# Heavy and light chain substitutions against ribosomal protein uL23, one question at a time

Target, large ribosomal subunit protein uL23 from Patescibacteria group (possibly one domain of it): MASLNLKPNNVLLRPRITEKAALGADKSNVYVFEVMPSATKKSISASVHEVYGVRPVKVRVAVMPSKQVFVRGKKGIKSGGKKAYVYLKKGDKIELV

Starting binder, an antibody Fv with a heavy and a light chain: VH: DVQLQESGPGLVKPSQSLSLTCSVTGYSISSLYLLNWIRQFPGNKLEWMGYIMTDGAFNYNPSLKNRVSITRDTSKNQFFLKLNSVTAEDTARYYCTRTDGPEEYWGQGTLVTVSA VL: DIVMTQSQKFMSTSVGDRVSITCKASQNIEYYLAWYQQKPGQSPKLLIYSASSRATGVPDRFTGSGSGTDFTLTINNMKSEDLADYFCQQDWSDVETFGAGTKLELK

Residues are numbered sequentially along each chain, not by an antibody scheme. Every structure and outcome here is computed: a model's interface score supplies the predictions of binding, and nothing has been measured. Whether any of these designs really binds is unknown.

The modelled site on uL23 is rich in positive charge: K20, K27, K41, K42, K58, R60 and K83. Between these lie small and nonpolar residues such as G24, V30, V32, V57, V61, A62 and V63, along with the aromatic Y85 and Y87. In the starting model, the heavy chain covers the K20, V61 and Y85 side, while the light chain covers K41, K42, R55 and V57. Each trial changes the running best, meaning the best-ranked design so far.

## Trial 1: heavy A57G and N59L

What happens when two neighbouring CDR-H2 residues change together? Heavy A57 lightly touches the target's A62, V63, M64 and K83, and heavy N59 grazes V61 and A62.

Prediction: The pair is predicted to boost binding, and both substitutions join the running best. G57 still brushes A62, V63 and M64, now with Y85, and L59 keeps only a light touch on V61. Nearby, heavy D55 comes to rest against Y85. These small shifts don't clearly explain the gain, and the trial can't say which substitution matters.

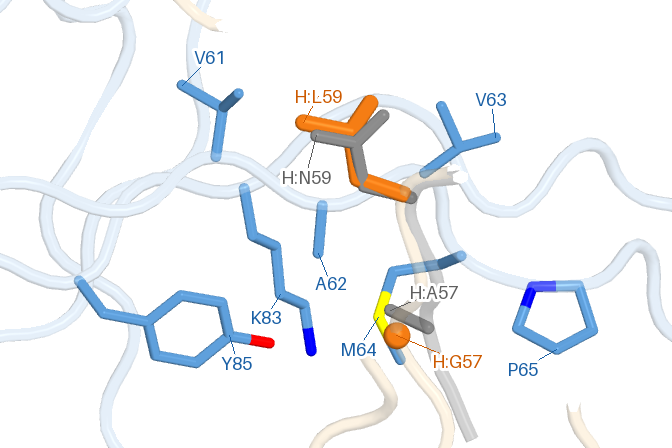
Heavy A57G and N59L near target residues V61, A62, V63, M64, K83 and Y85, with the old side chains in gray, the new ones in orange and the target's in blue. Here and below, any dashes link polar atoms that lie close in one sampled model; only those that persist from model to model count as bonds in the text.

## Trial 2: light D94Y and E96Y

How does the site respond when two CDR-L3 acids become tyrosines? Light D94 hydrogen-bonds to the backbone of the target's K41 and leans on V61, while light E96 forms salt bridges with K41 and R60.

Prediction: Binding is predicted to diminish greatly, so the running best stays as it was. The tyrosines are hardly idle: Y94 reaches A39, T40, K41, V61 and K82, and Y96 contacts R60. A likely reason is the loss of two negative charges facing a basic patch, though the pair can't be separated.

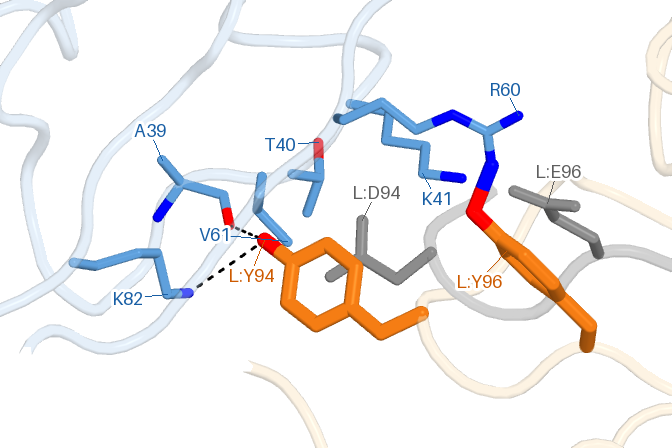
Light D94Y and E96Y near target residues A39, T40, K41, R60, V61 and K82.

## Trial 3: light S53L

Does a larger, greasier side chain matter at CDR-L2 position 53? Light S53 makes no lasting contact with the target.

Prediction: Binding is predicted to hold about level, and the running best is unchanged. L53 only grazes the target's V57, which suggests that this position sits too far out to count for much.

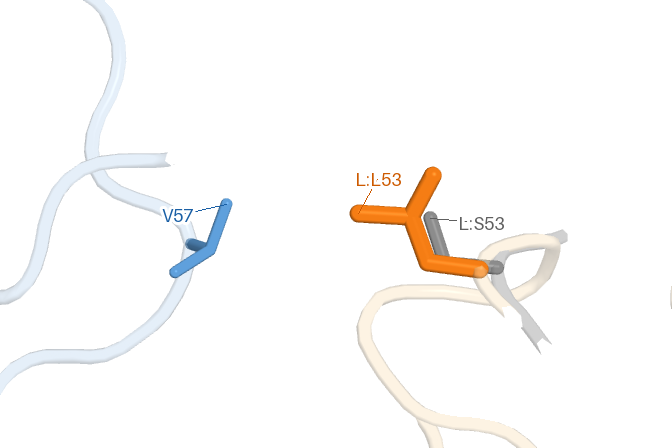
Light S53L near target residue V57.

## Trial 4: heavy L34I and D55E with light W92F

What do three conservative substitutions do together? Heavy L34 in CDR-H1 rests against the target's R60, heavy D55 in CDR-H2 contacts and hydrogen-bonds to Y85, and light W92 in CDR-L3 lies against K42.

Prediction: The trio is predicted to boost binding, and all three become part of the running best. I34 touches Y87 as well as R60, E55 forms a salt bridge with K83 but sits near the like-charged E19, and F92 keeps the contact with K42. The new salt bridge may help, since glutamate and lysine carry opposite charges, but the trial doesn't isolate it.

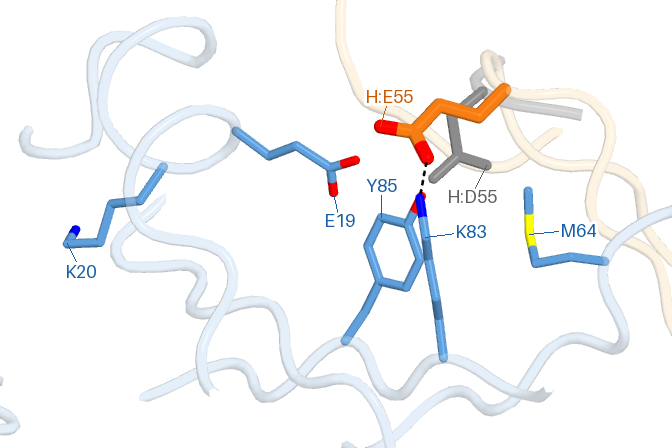
Heavy D55E near target residues E19, K20, M64, K83 and Y85.

## Trial 5: heavy L32N and light Y31G

What if a nonpolar side chain turns polar on one chain while an aromatic one vanishes on the other? Heavy L32 in CDR-H1 sits against the target's L23 and Y85. Light Y31 in CDR-L1 covers R55 and P56 and hydrogen-bonds to the backbone of P56.

Prediction: This combination is predicted to diminish binding, and the running best stands. N32 keeps L23 but loses Y85, and G31 has no lasting contact. Glycine has no side chain to replace the tyrosine's contacts, which may be part of the cost, as may the polar asparagine.

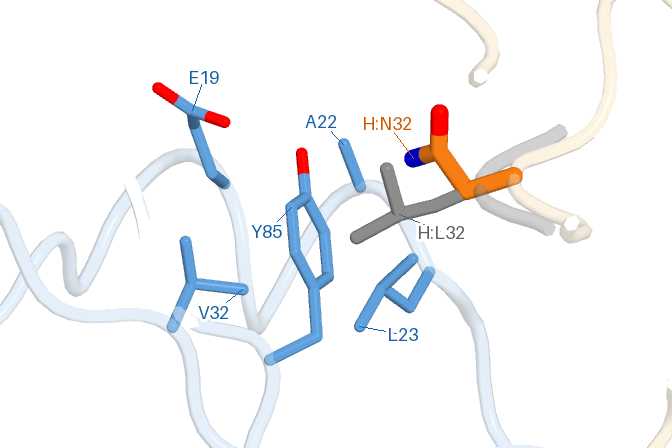
Heavy L32N near target residues E19, A22, L23, V32 and Y85.

## Trial 6: heavy Y51L and light E96H

Can leucine stand in for heavy Y51, and histidine for light E96? Y51, in CDR-H2, rests on the target's R60 and V61 and hydrogen-bonds to V61's backbone. E96 holds salt bridges with K41 and R60.

Prediction: The two together are predicted to diminish binding by a wide margin, and neither is kept. L51 grazes V61 and A62, while H96 has only slight contact with K41 and R60. The likely losses are a hydrogen bond that leucine's side chain can't make and a negative charge between two basic residues.

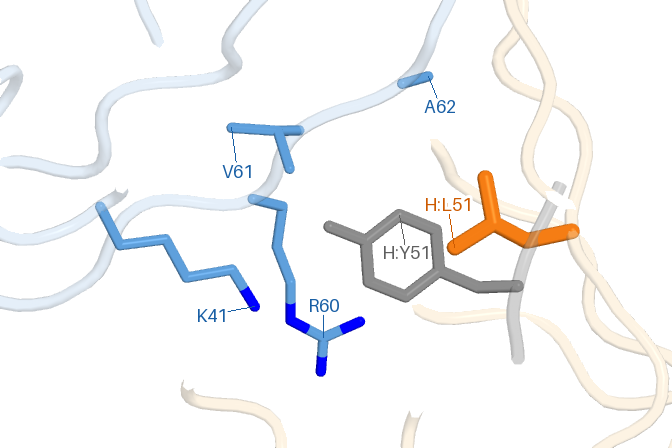
Heavy Y51L near target residues K41, R60, V61 and A62.

## Trial 7: heavy F58Y

Does adding a hydroxyl to heavy F58 change anything? This CDR-H2 residue pairs with the target's V63, backbone to backbone.

Prediction: No real change in binding is predicted, and the running best keeps F58. Y58 retains the backbone pairing and adds side-chain contact with V63. Since the main link doesn't depend on the side chain, similar outcomes for two similar rings seem reasonable.

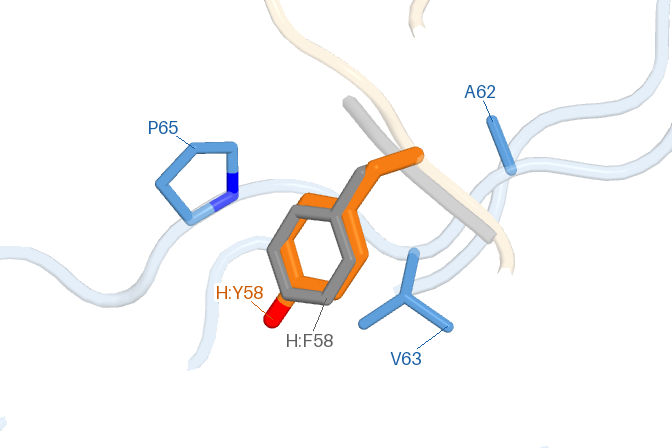
Heavy F58Y near target residues A62, V63 and P65.

## Trial 8: heavy P102L

What does leucine do in place of proline in CDR-H3? Heavy P102 has no lasting contact with the target.

Prediction: This single substitution is predicted to boost binding, and it enters the running best. L102 rests against the target's V57, a match of nonpolar side chains that plausibly accounts for the gain. Other contacts also adjust: heavy L32 meets V32, I34 trades Y87 for Y85, and T54 makes a backbone hydrogen bond to Y85.

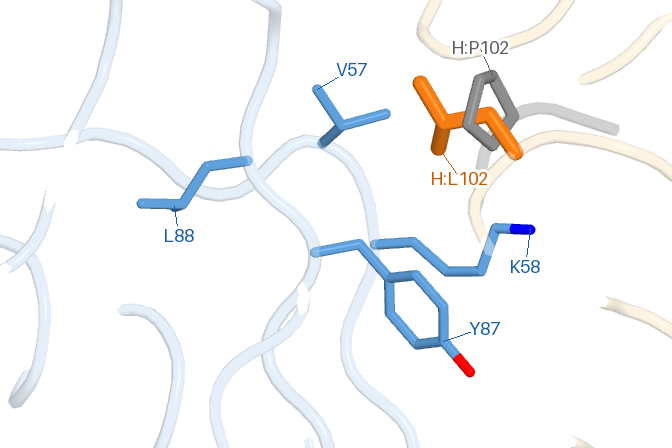
Heavy P102L near target residues V57, K58, Y87 and L88.

## Trial 9: heavy L32D and G101W

What follows from putting a charge in CDR-H1 and a large ring in CDR-H3? Heavy L32 now lies among the target's K20, G24, V30, V32 and Y85, and heavy G101 lightly touches S28, V30, K58 and Y87.

Prediction: The pair is predicted to diminish binding severely, leaving the running best untouched. D32 touches L23 and makes a backbone hydrogen bond to K27, while W101 covers N29, Y87 and L88. A charged side chain probably suits the valines poorly, but the tryptophan's share is unknown.

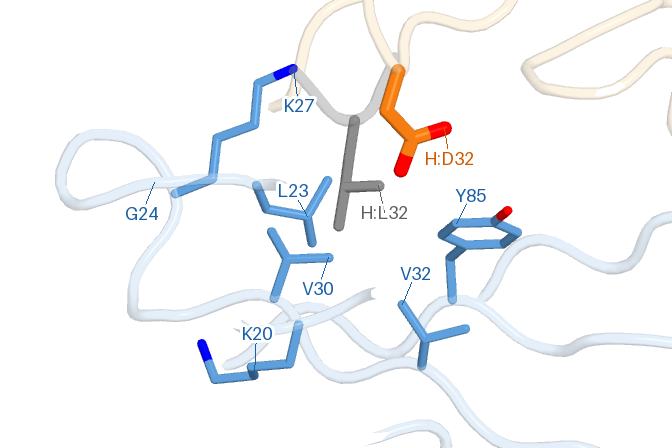
Heavy L32D near target residues K20, L23, G24, K27, V30, V32 and Y85.

## Trial 10: heavy L32W and M53I with light D91E

Can tryptophan fill the place of heavy L32 while two other residues change modestly? L32 has the same five neighbours as before. Heavy M53 in CDR-H2 sits on the target's A62 and Y85, and light D91 in CDR-L3 has a salt bridge with R60.

Prediction: Together, the three are predicted to diminish binding, and none is carried forward. W32 contacts L23, K27, Y85 and Y87, and I53 keeps A62 and Y85 while adding M64. E91 only grazes K41 and K58. The lost salt bridge with R60 is one plausible cause among three changes.

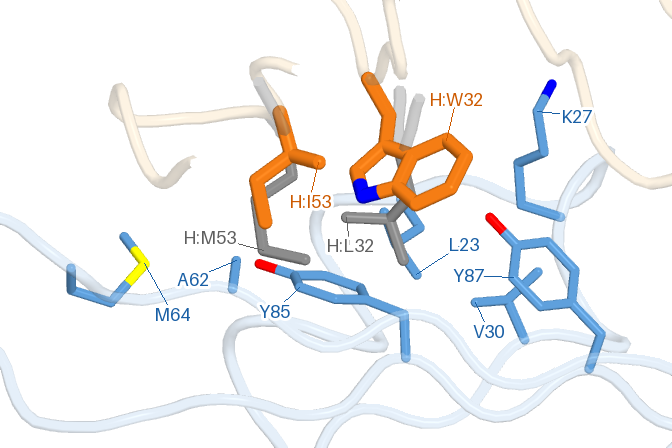
Heavy L32W and M53I near target residues L23, K27, V30, A62, M64, Y85 and Y87.

## Trial 11: light F92P

Is the aromatic ring at light position 92 replaceable by proline? F92 lies against the target's K42.

Prediction: Proline is predicted to diminish binding, so the running best retains F92. P92 makes only slight contact with K41 and K42. As this is a lone substitution, the loss belongs to it, and the likely reason is that proline lacks an aromatic ring to cover the lysine.

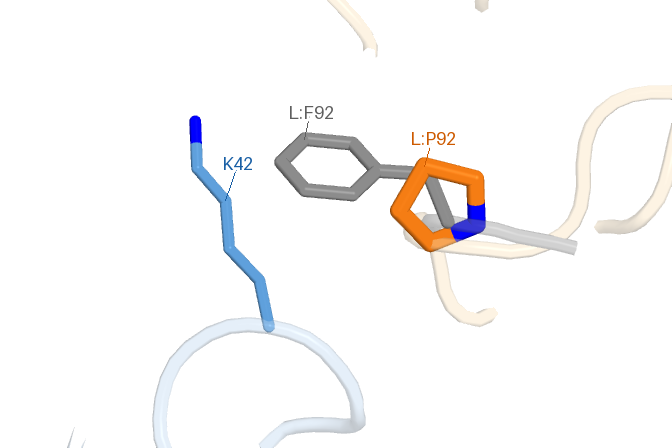
Light F92P near target residue K42.

## Trial 12: heavy Y51S, G57Q and L102I

How do three heavy chain substitutions behave together? Y51 holds the target's R60 and V61, G57 brushes A62, V63, M64 and P65, and L102 rests on V57.

Prediction: The set is predicted to diminish binding, and the running best remains. S51 has no lasting contact, Q57 sits against A62, and I102 keeps V57 while adding K89 and K90. Serine is too small to replace the tyrosine's contacts, a likely cost, but the whole binder also shifts on the target, which blurs any single cause.

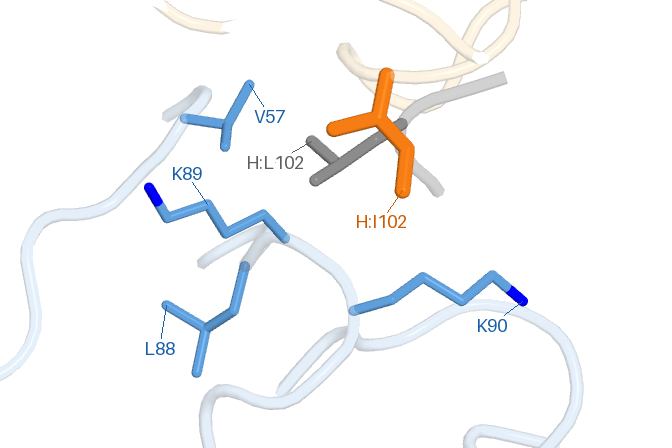
Heavy L102I near target residues V57, L88, K89 and K90, with the old binder laid onto the new pose.

## Trial 13: heavy Y51R and light S50T

What if heavy Y51 becomes arginine while light S50 becomes threonine? Y51 has the contacts already described, and S50 in CDR-L2 hydrogen-bonds to the backbone of the target's V57.

Prediction: Binding is predicted to diminish sharply, and both substitutions are dropped. R51 keeps the hydrogen bond to V61's backbone but sits close to R60, and T50 touches V57 without the earlier hydrogen bond. Repulsion between two positive charges is a likely contributor.

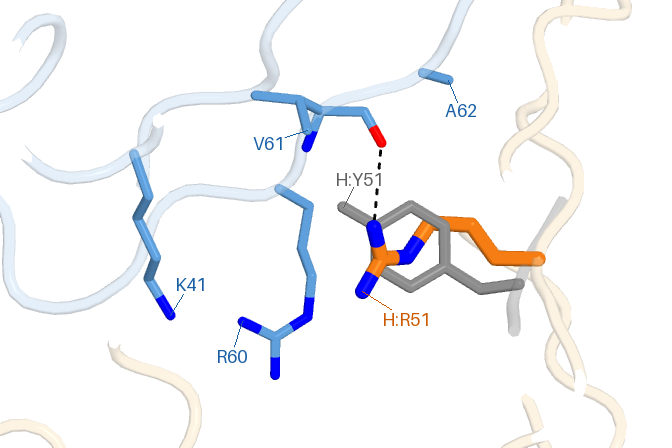
Heavy Y51R near target residues K41, R60, V61 and A62.

## Trial 14: heavy G57H and light D94E

Does a bigger CDR-H2 side chain, paired with a longer CDR-L3 acid, alter the balance? Heavy G57 only brushes the target. Light D94 touches T40 and is hydrogen-bonded to K41 through both its backbone and its side chain.

Prediction: The pair is predicted to diminish binding, and the running best is kept. H57 gains contacts with A62, Y85 and K83, yet E94 merely grazes K41, and the binder shifts. The lost hydrogen bonds to K41 may outweigh what histidine adds.

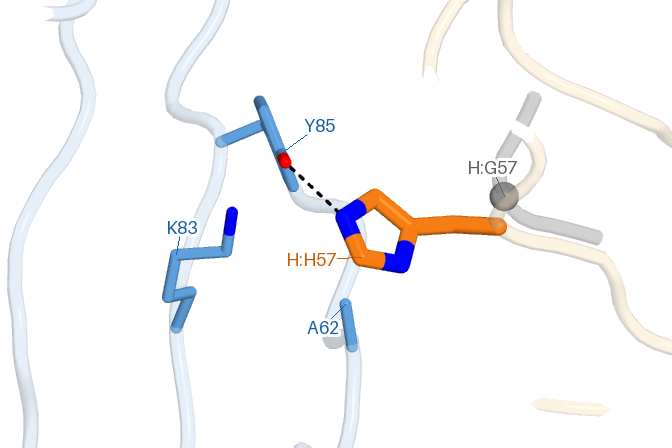
Heavy G57H near target residues A62, K83 and Y85, with the old binder laid onto the new pose.

## Trial 15: heavy Y51P and L102T

What do proline at heavy 51 and threonine at heavy 102 bring? Y51 contacts the target's R60 and V61, and L102 contacts V57.

Prediction: This pair, too, is predicted to diminish binding, and the running best doesn't change. P51 has no lasting contact, while T102 touches V57 and K89 in a shifted pose. Proline's side chain can't supply the tyrosine's hydrogen bond, a probable part of the loss.

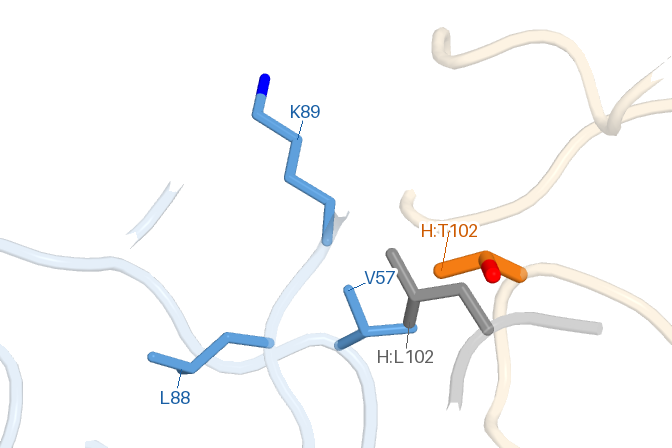
Heavy L102T near target residues V57, L88 and K89, with the old binder laid onto the new pose.

## Trial 16: heavy T54I and light Y31I

Can isoleucine serve at both positions? Heavy T54 in CDR-H2 touches the target's K20 and makes a backbone hydrogen bond to Y85. Light Y31 covers R55 and hydrogen-bonds to P56's backbone.

Prediction: Binding is predicted to stay about the same, and the running best is retained. I54 only grazes Y85, while I31 still covers R55. That remaining contact may soften the loss of the tyrosine's hydrogen bond, though the two effects can't be told apart.

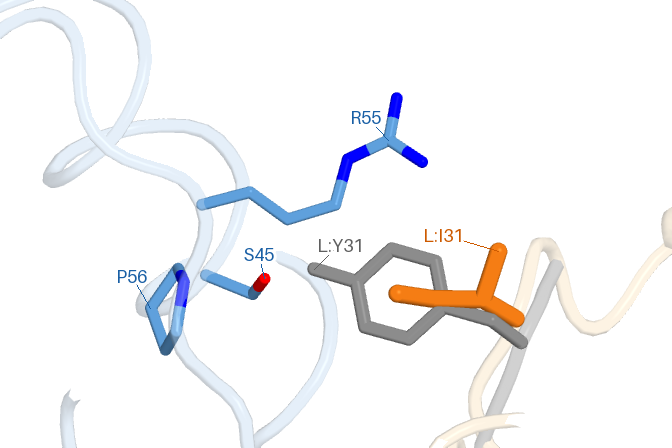
Light Y31I near target residues S45, R55 and P56.

## The overall best

The design standing after trial 8 remains the best. It carries heavy L34I, D55E, A57G, N59L and P102L with light W92F, and is predicted to bind far better than the start.

Final design, heavy and light chains: VH: DVQLQESGPGLVKPSQSLSLTCSVTGYSISSLYILNWIRQFPGNKLEWMGYIMTEGGFLYNPSLKNRVSITRDTSKNQFFLKLNSVTAEDTARYYCTRTDGLEEYWGQGTLVTVSA VL: DIVMTQSQKFMSTSVGDRVSITCKASQNIEYYLAWYQQKPGQSPKLLIYSASSRATGVPDRFTGSGSGTDFTLTINNMKSEDLADYFCQQDFSDVETFGAGTKLELK

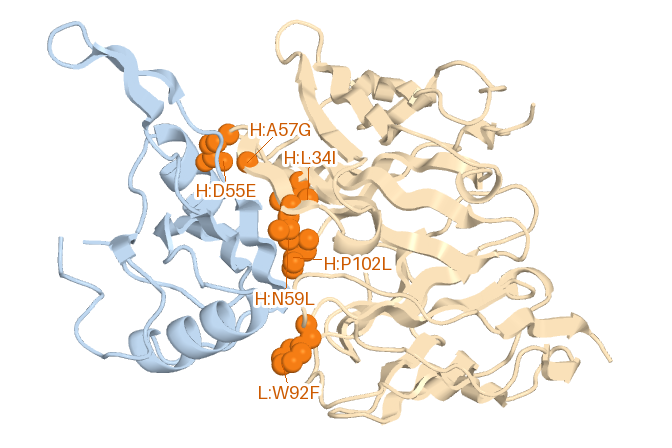
The whole final complex, with the target in pale blue, the binder in pale orange and the side chains that differ from the start as orange spheres.

## What does this target want from a binder?

The predictions favor acids facing the basic patch. Light D91, D94 and E96 meet the target's K41 and R60, and every trial that altered one of them lost ground, though always alongside other substitutions. Even glutamate for aspartate at 91 or 94 came with a loss, so charge alone may not be enough.

At heavy 51, the predictions favor tyrosine, which both covers R60 and V61 and hydrogen-bonds to V61's backbone. Leucine, serine, arginine and proline all appeared in weaker combinations. Heavy 32 seems to want a mid-sized nonpolar side chain near V30, V32 and Y85, since asparagine, aspartate and tryptophan fared worse, again in company.

The clearest lessons come from single substitutions. At heavy 102, leucine against V57 is favored over proline. At light 92, phenylalanine against K42 is favored over proline. Heavy 58 accepts phenylalanine or tyrosine, and light 53 tolerates serine or leucine.

Glycine at heavy 57 and glutamate at heavy 55 belong to the best design, but their separate worth is untested. What the predictions advise avoiding is added positive charge beside R60, lost acids near K41, and polar or charged residues in place of heavy L32.